# Side-chain changes in an antibody Fv against YafQ

The target was the mRNA interferase YafQ from Gammaproteobacteria.

Target sequence: MLELELATQFKRDLKKIVKQGKDRKLIDSIVGQLQREEPLHPKHQDHNLSGNWHGYRECHITPDWLLIYKVIKDECMQLLRLSRTGSHSDLFK

Starting Fv, numbered sequentially along each chain: VH: QVQLVQSGAEVKKPGASVKVSCKAFGYTLGNHRVHWVRQAPGQGLEWVGWIRFLNGETNYAQKFQGRVTMTRDTSISTAYMELSRLRSDDTAVYYCARLDREIYAPDIWGQGTMVTVSS VL: DIQMTQSPSSVSASVGDRVTIACRASESVFLNLNWYQQRPGKAPQLLIYAASFLHSGVPSRFSGSGSGTDFTLTINSLQPEDFATYYCQQSPITPYTFGGGTKLEIK

Predicted starting complex, target first:
Amino acid sequence: MLELELATQFKRDLKKIVKQGKDRKLIDSIVGQLQREEPLHPKHQDHNLSGNWHGYRECHITPDWLLIYKVIKDECMQLLRLSRTGSHSDLFK
Amino acid sequence: QVQLVQSGAEVKKPGASVKVSCKAFGYTLGNHRVHWVRQAPGQGLEWVGWIRFLNGETNYAQKFQGRVTMTRDTSISTAYMELSRLRSDDTAVYYCARLDREIYAPDIWGQGTMVTVSS
Amino acid sequence: DIQMTQSPSSVSASVGDRVTIACRASESVFLNLNWYQQRPGKAPQLLIYAASFLHSGVPSRFSGSGSGTDFTLTINSLQPEDFATYYCQQSPITPYTFGGGTKLEIK
């Protein structure tokens, strides 16, 4: 099971999502699946990012709710880094 | 059979230091973390910190930063916790526990080491 | 730091009863919550990891559920050996914090 690391901006993003009334159980479930390295259902559109986000992945918690994350593995580390979450406009503008 | 065996009870005066050992039997600690958790008499559990056995990386609770040092000796499968500038409120049972990296949970615990700090 | 709040602080129950213990985190820990049993004079023992997974050798009468901030431990058909104190703990988010414990007393 991957160890969690929460980026500072992810924590701020999550607080914003909670204030907007989004269902927290949805992201809890997805993060749990990612920590266990279970494949996500195709509806979550889990995929690699490019450009400035090279090496990161994105999935859709819901169609308008994104999660940007990275899996880091080496001899000592098995890490799931949660980087950003929110709407496309919030994350990319 | 996997087992963590800790060093014996210690009685210390305020201002002294104590070093507790935690030796693994039945396998190597490998790339697992060793947690240190304490329990004051009649109280709950308090996390002190962890050391990653393979590389010596440490993470300490802020409350203990500057007073605790965690080390290990890979040749004898032993982890150590040293607590300095002891105070009477450091009186507790100190446990080591292996954090299994596959489940990321402390699955094997030592028997505990009572540290008593009294004037 | 993530504060873990357990309720109740103690409970008395009879053999065969169903007991439920609650744990609340001050911030989301997702599914990263462990449950421990500590018998008097003994080290804690892992019961449940990742909110709901039984550790090896734990009887099936123990179960865990929840996510985010609200979690429960349930003991179905309480046995005499279940007399202990139970702790929740959030992991792997440092500093790792424990709930205050729930002491289970058998009538």

Every structure and binding outcome here came from computational prediction, not measurement.

## Heavy-chain Glu102Lys

Heavy-chain Glu102Lys, in CDR-H3, was predicted to be binding-neutral, and the starting design remained the baseline. Glutamate and lysine made the same backbone-to-backbone hydrogen bond with target Met1. Such a bond does not involve the side chain, which probably explained why a charge reversal was tolerated. Elsewhere, light-chain Leu31 lost its packing against target Gly32 at no evident cost.

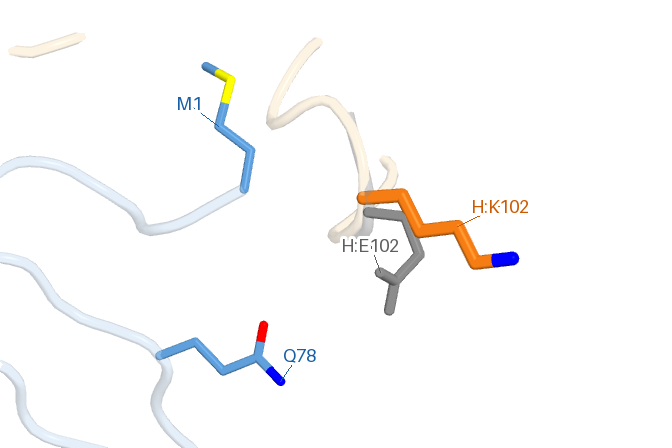
Heavy-chain Glu102Lys near target Met1 and Gln78, with the old side chain in gray, the new one in orange and target residues in blue. Only one of the repeated predictions is pictured each time, with dashes for its possible hydrogen bonds; some don't hold up in repeat predictions, and the text doesn't count them.

## Light-chain Pro92Leu

Under light-chain Pro92Leu, in CDR-L3, the modelled interface became stronger, and this design became the baseline. Proline had rested against the target strand residues Glu3 and Leu4, whereas leucine packed only against Leu4. Heavy-chain Arg52 also lost its salt bridge to target Glu3, and light-chain Leu31 its packing against target Gly32. These contacts did not explain the gain.

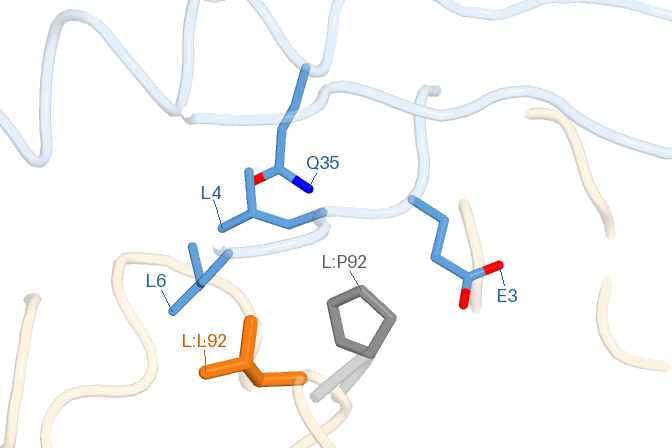
Light-chain Pro92Leu with target Glu3, Leu4, Leu6 and Gln35.

## Heavy-chain Arg101Tyr

Heavy-chain Arg101Tyr was modelled in CDR-H3, and it appeared to impair binding, so arginine stayed. In the baseline, arginine had packed against target Gln78 and hydrogen-bonded to it, while its backbone bonded to that of target Met1. Tyrosine kept only the packing. A long, flexible hydrogen-bond donor seemed to suit this polar site better than a rigid ring.

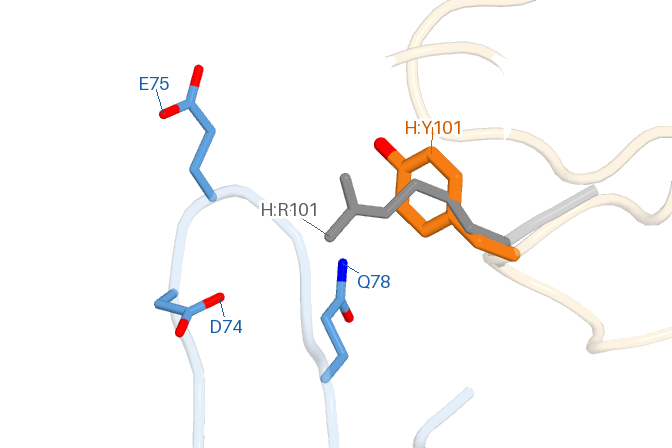
Heavy-chain Arg101Tyr with target Asp74, Glu75 and Gln78.

## Heavy-chain Pro106Leu and light-chain Leu92Arg

Heavy-chain Pro106Leu and light-chain Leu92Arg were evaluated together, and their predicted effect on binding was favorable. Both entered the baseline. At heavy-chain position 106, in CDR-H3, neither proline nor leucine made steady contact with the target. At light-chain position 92, arginine traded leucine's packing against target Leu4 for packing against Leu6, and it brought a positive charge close to target Lys11.

Like charges normally repel, so the contacts offered no clear reason for the improvement. Because the changes came together, neither could be credited alone.

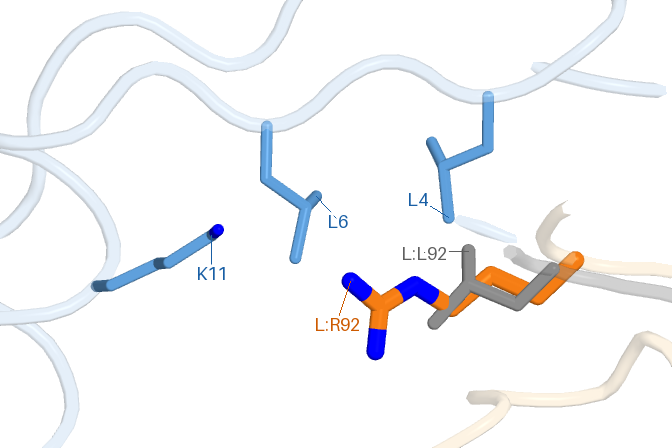
Light-chain Leu92Arg with target Leu4, Leu6 and Lys11.

## Heavy-chain Arg33Tyr and Tyr104Arg

With heavy-chain Arg33Tyr and Tyr104Arg, the Fv was expected to be a far poorer binder than the baseline, and neither change was kept. Heavy-chain Arg33, in CDR-H1, had formed a salt bridge with target Glu3. Heavy-chain Tyr104, in CDR-H3, had hydrogen-bonded to the same glutamate and packed against it and target Met1.

The variant could not be placed reliably on the target, so its contacts were unknown. Disrupting the arrangement around target Glu3 was a plausible cause, although each change's share remained unresolved.

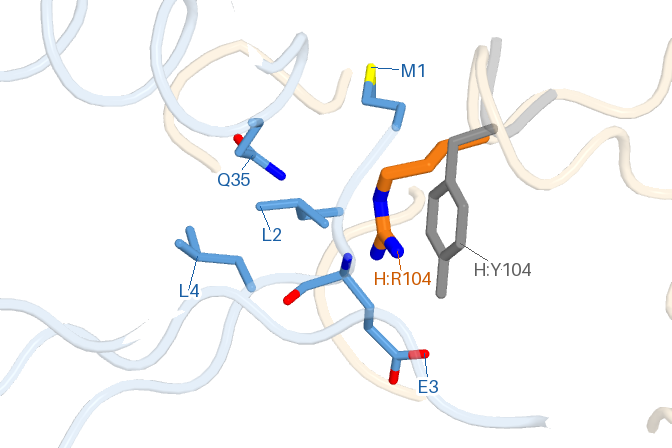
Heavy-chain Tyr104Arg laid onto the earlier design's pose, with target Met1, Leu2, Glu3, Leu4 and Gln35.

## Heavy-chain Leu54His

The heavy-chain Leu54His variant behaved in the predictions as a compromised binder and was set aside. This CDR-H2 leucine had packed against Glu75 in a target loop, while histidine only grazed the neighboring Cys76. Heavy-chain Arg52 and Asn55 also lost their packing against target Cys76, as did heavy-chain Arg101 against target Gln78. The polar ring may have fitted poorly enough to loosen the surrounding patch.

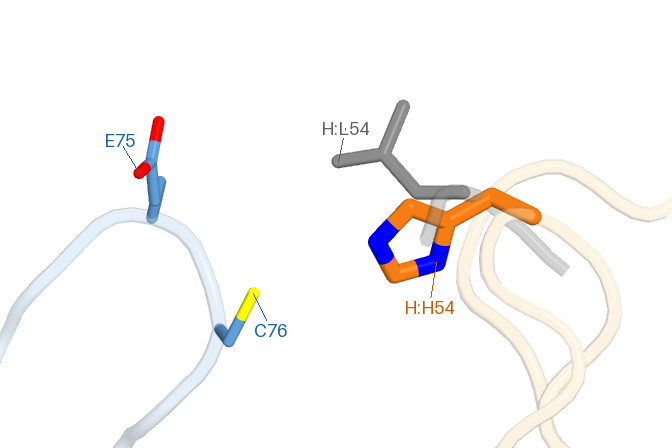
Heavy-chain Leu54His with target Glu75 and Cys76.

## Light-chain Phe30Trp and Phe53Trp

Light-chain Phe30Trp with Phe53Trp was a large loss for predicted binding, and the baseline stood. Light-chain Phe30, in CDR-L1, had nestled among target Leu4, Leu6, Phe10, Asp28, Val31 and Leu82, a mostly hydrophobic site built from strands and helices. Light-chain Phe53, in CDR-L2, had lain against target Arg36.

No dependable binding orientation emerged for the variant. Tryptophan may have been too bulky for the hydrophobic site, but neither change was tested alone.

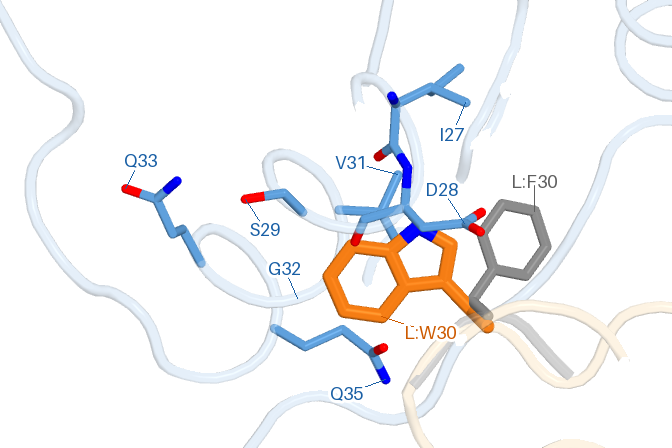
Light-chain Phe30Trp laid onto the earlier design's pose, with target residues including Asp28, Val31, Gly32 and Gln35.

## Heavy-chain Leu54Tyr and Glu102Phe

Under heavy-chain Leu54Tyr and Glu102Phe, the computed interface became much weaker, and both changes were dropped. Tyrosine packed against target Cys76 instead of Glu75. Phenylalanine merely brushed target Met1, where glutamate had made a backbone hydrogen bond.

As with heavy-chain Leu54His, packing was lost between heavy-chain Arg52 and Asn55 and target Cys76, and between heavy-chain Arg101 and target Gln78. The repetition suggested that a ring at heavy-chain position 54 disturbed its neighbors, although the phenylalanine could also have contributed.

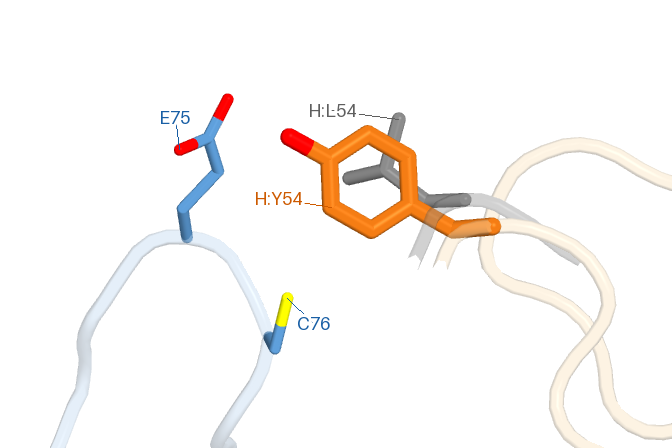
Heavy-chain Leu54Tyr with target Glu75 and Cys76.

## Light-chain Phe53Tyr

When light-chain Phe53Tyr was modelled, it appeared to impair binding, so phenylalanine was retained. Tyrosine preserved the packing against target Arg36 and added a hydrogen bond to it, leaving the loss unexplained by contacts alone. One possibility was that the new bond did not repay the cost of taking the hydroxyl group out of water.

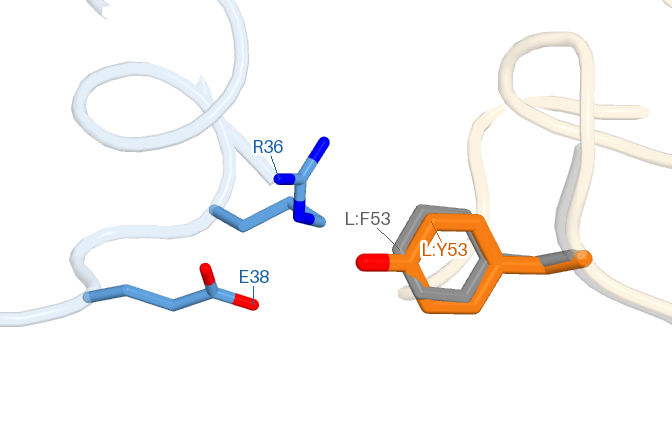
Light-chain Phe53Tyr with target Arg36 and Glu38.

## Heavy-chain Arg33Ile

Heavy-chain Arg33Ile was evaluated for its effect on binding, and the prediction was strongly unfavorable. The baseline kept arginine. Isoleucine, short and uncharged, gave up the salt bridge to target Glu3 and found no lasting contact in its place. A new hydrogen bond from heavy-chain Arg101 to the backbone of target Cys76 did not compensate. Made alone, this change pointed to the salt bridge as an anchor of the interface.

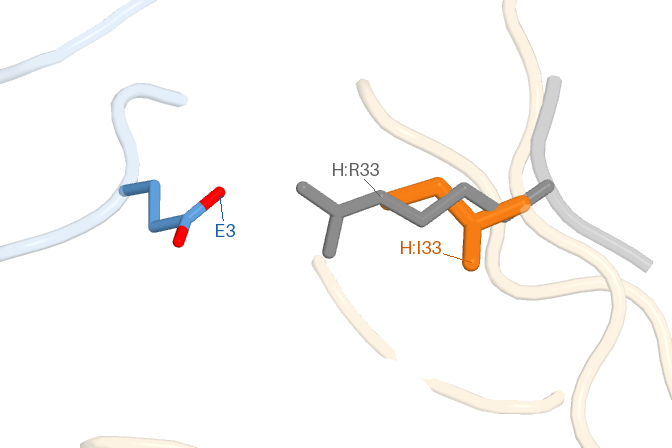
Heavy-chain Arg33Ile with target Glu3.

## Light-chain Arg92Pro

With light-chain Arg92Pro, the Fv was expected to be a poorer binder than the baseline, and arginine stayed. Restoring proline removed the like charge near target Lys11 and shifted packing from target Leu6 to Glu3. Hydrogen bonds were also lost between heavy-chain Arg101 and the backbone of target Met1, and between heavy-chain Tyr104 and target Glu3.

Proline had now ranked below both leucine and arginine here. Its constrained backbone may have altered how the neighboring loops met the target.

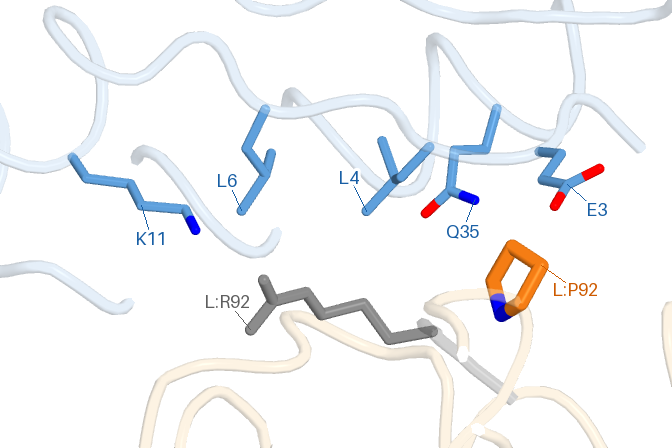
Light-chain Arg92Pro with target Glu3, Leu4, Leu6, Lys11 and Gln35.

## Light-chain Leu31Gln

The light-chain Leu31Gln variant behaved in the predictions as an improved binder and became the baseline. This CDR-L1 leucine had made only glancing contact with Asp28, Gly32 and Arg36 on a helical surface of the target. Glutamine formed a hydrogen bond to target Arg36. Its amide probably matched that polar surface better than a hydrophobic side chain with little to pack against.

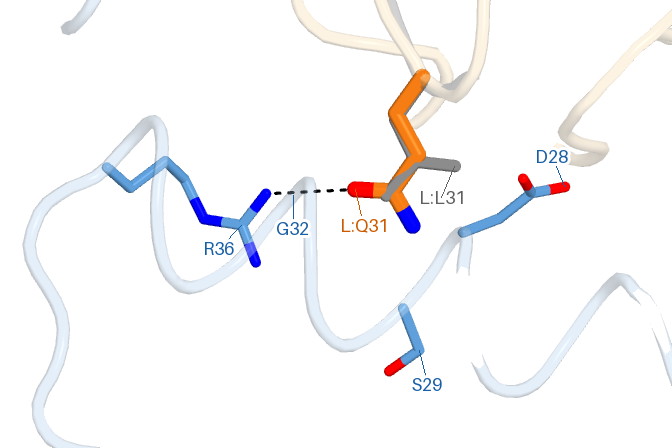
Light-chain Leu31Gln with target Asp28, Ser29, Gly32 and Arg36.

## Light-chain Tyr96Trp

Light-chain Tyr96Trp, in CDR-L3, was computed to be binding-neutral and was not carried forward. Tyrosine had only skimmed target Glu3, and tryptophan made no consistent contact. The position seemed to contribute little directly to the interface.

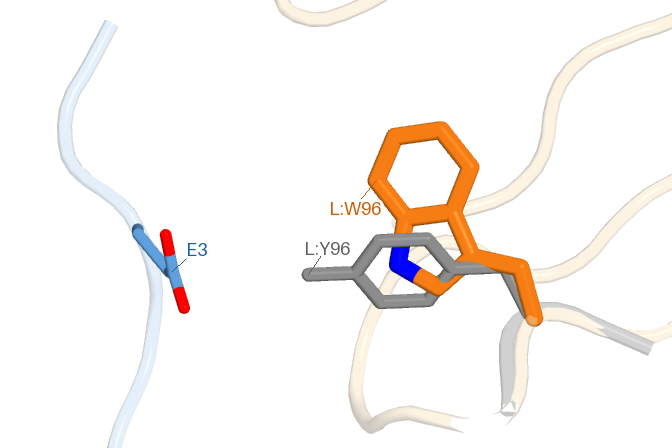
Light-chain Tyr96Trp with target Glu3.

## Heavy-chain Leu54Arg

Under heavy-chain Leu54Arg, the predicted interface became neither stronger nor weaker, so leucine remained. Arginine kept the packing against target Glu75 and added a salt bridge to it. Its flexible aliphatic stem may have stood in for leucine in a way that histidine and tyrosine could not. The charge pair brought no evident benefit, perhaps because water competed for the charged groups.

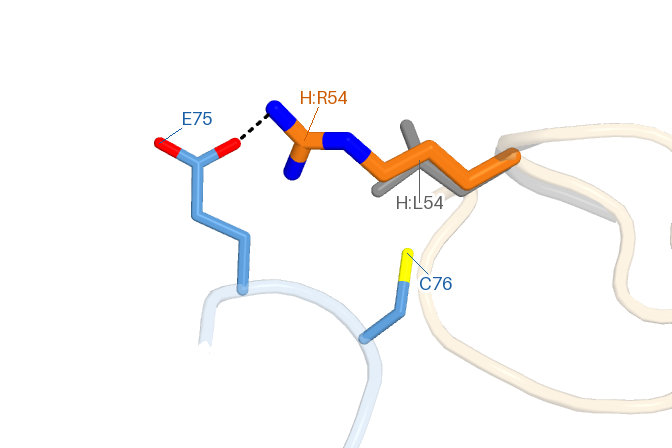
Heavy-chain Leu54Arg with target Glu75 and Cys76.

## Heavy-chain Glu102Asp

Heavy-chain Glu102Asp was modelled and appeared to leave binding unaffected, so the baseline was unchanged. Glutamate made only marginal contact with target Met1 in this baseline, and the shorter aspartate did likewise. Together with the lysine result, this suggested that neither charge nor exact length mattered much here.

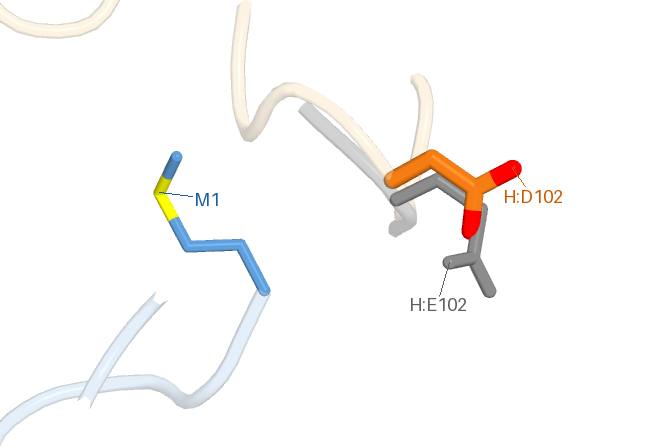
Heavy-chain Glu102Asp with target Met1.

## Heavy-chain Pro106Leu with light-chain Leu31Gln and Pro92Arg

The best design overall differed from the start by heavy-chain Pro106Leu and light-chain Leu31Gln and Pro92Arg. Its predicted binding was far better than that of the starting Fv, and its interface was modelled with confidence.

Final Fv: VH: QVQLVQSGAEVKKPGASVKVSCKAFGYTLGNHRVHWVRQAPGQGLEWVGWIRFLNGETNYAQKFQGRVTMTRDTSISTAYMELSRLRSDDTAVYYCARLDREIYALDIWGQGTMVTVSS VL: DIQMTQSPSSVSASVGDRVTIACRASESVFQNLNWYQQRPGKAPQLLIYAASFLHSGVPSRFSGSGSGTDFTLTINSLQPEDFATYYCQQSRITPYTFGGGTKLEIK

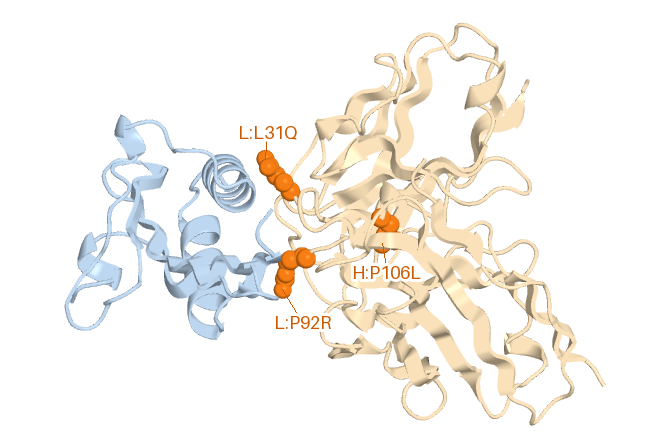
The whole final complex, with the target in pale blue, the binder in pale orange and the side chains that differ from the start as orange spheres.

## What the predictions favored against YafQ

In the heavy chain, the predictions favored arginine at position 33 to pair with target Glu3, and arginine at 101 to hydrogen-bond with target Met1, Glu75 and Gln78. Position 54 suited a nonaromatic side chain, leucine or arginine, able to pack against target Glu75. Heavy-chain Tyr104 also engaged target Met1 and Glu3, although its contribution was never isolated.

In the light chain, the favored design had phenylalanine at 30 in the target's hydrophobic site, with phenylalanine at 53 and a hydrogen-bonding glutamine at 31 meeting target Arg36. Position 92 fared better with arginine or leucine than with proline. Light-chain Ser28, Asn32, Ser67 and Gly68, never varied, supplied hydrogen bonds to the target's helical residues Arg24, Asp28 and Gln35.

The predictions argued against removing the charge at heavy-chain 33, placing rings at heavy-chain 54 or 101, adding a hydroxyl at light-chain 53, or enlarging light-chain 30 and 53 to tryptophan together. They also gave no reason to count an added hydrogen bond or salt bridge as an automatic gain.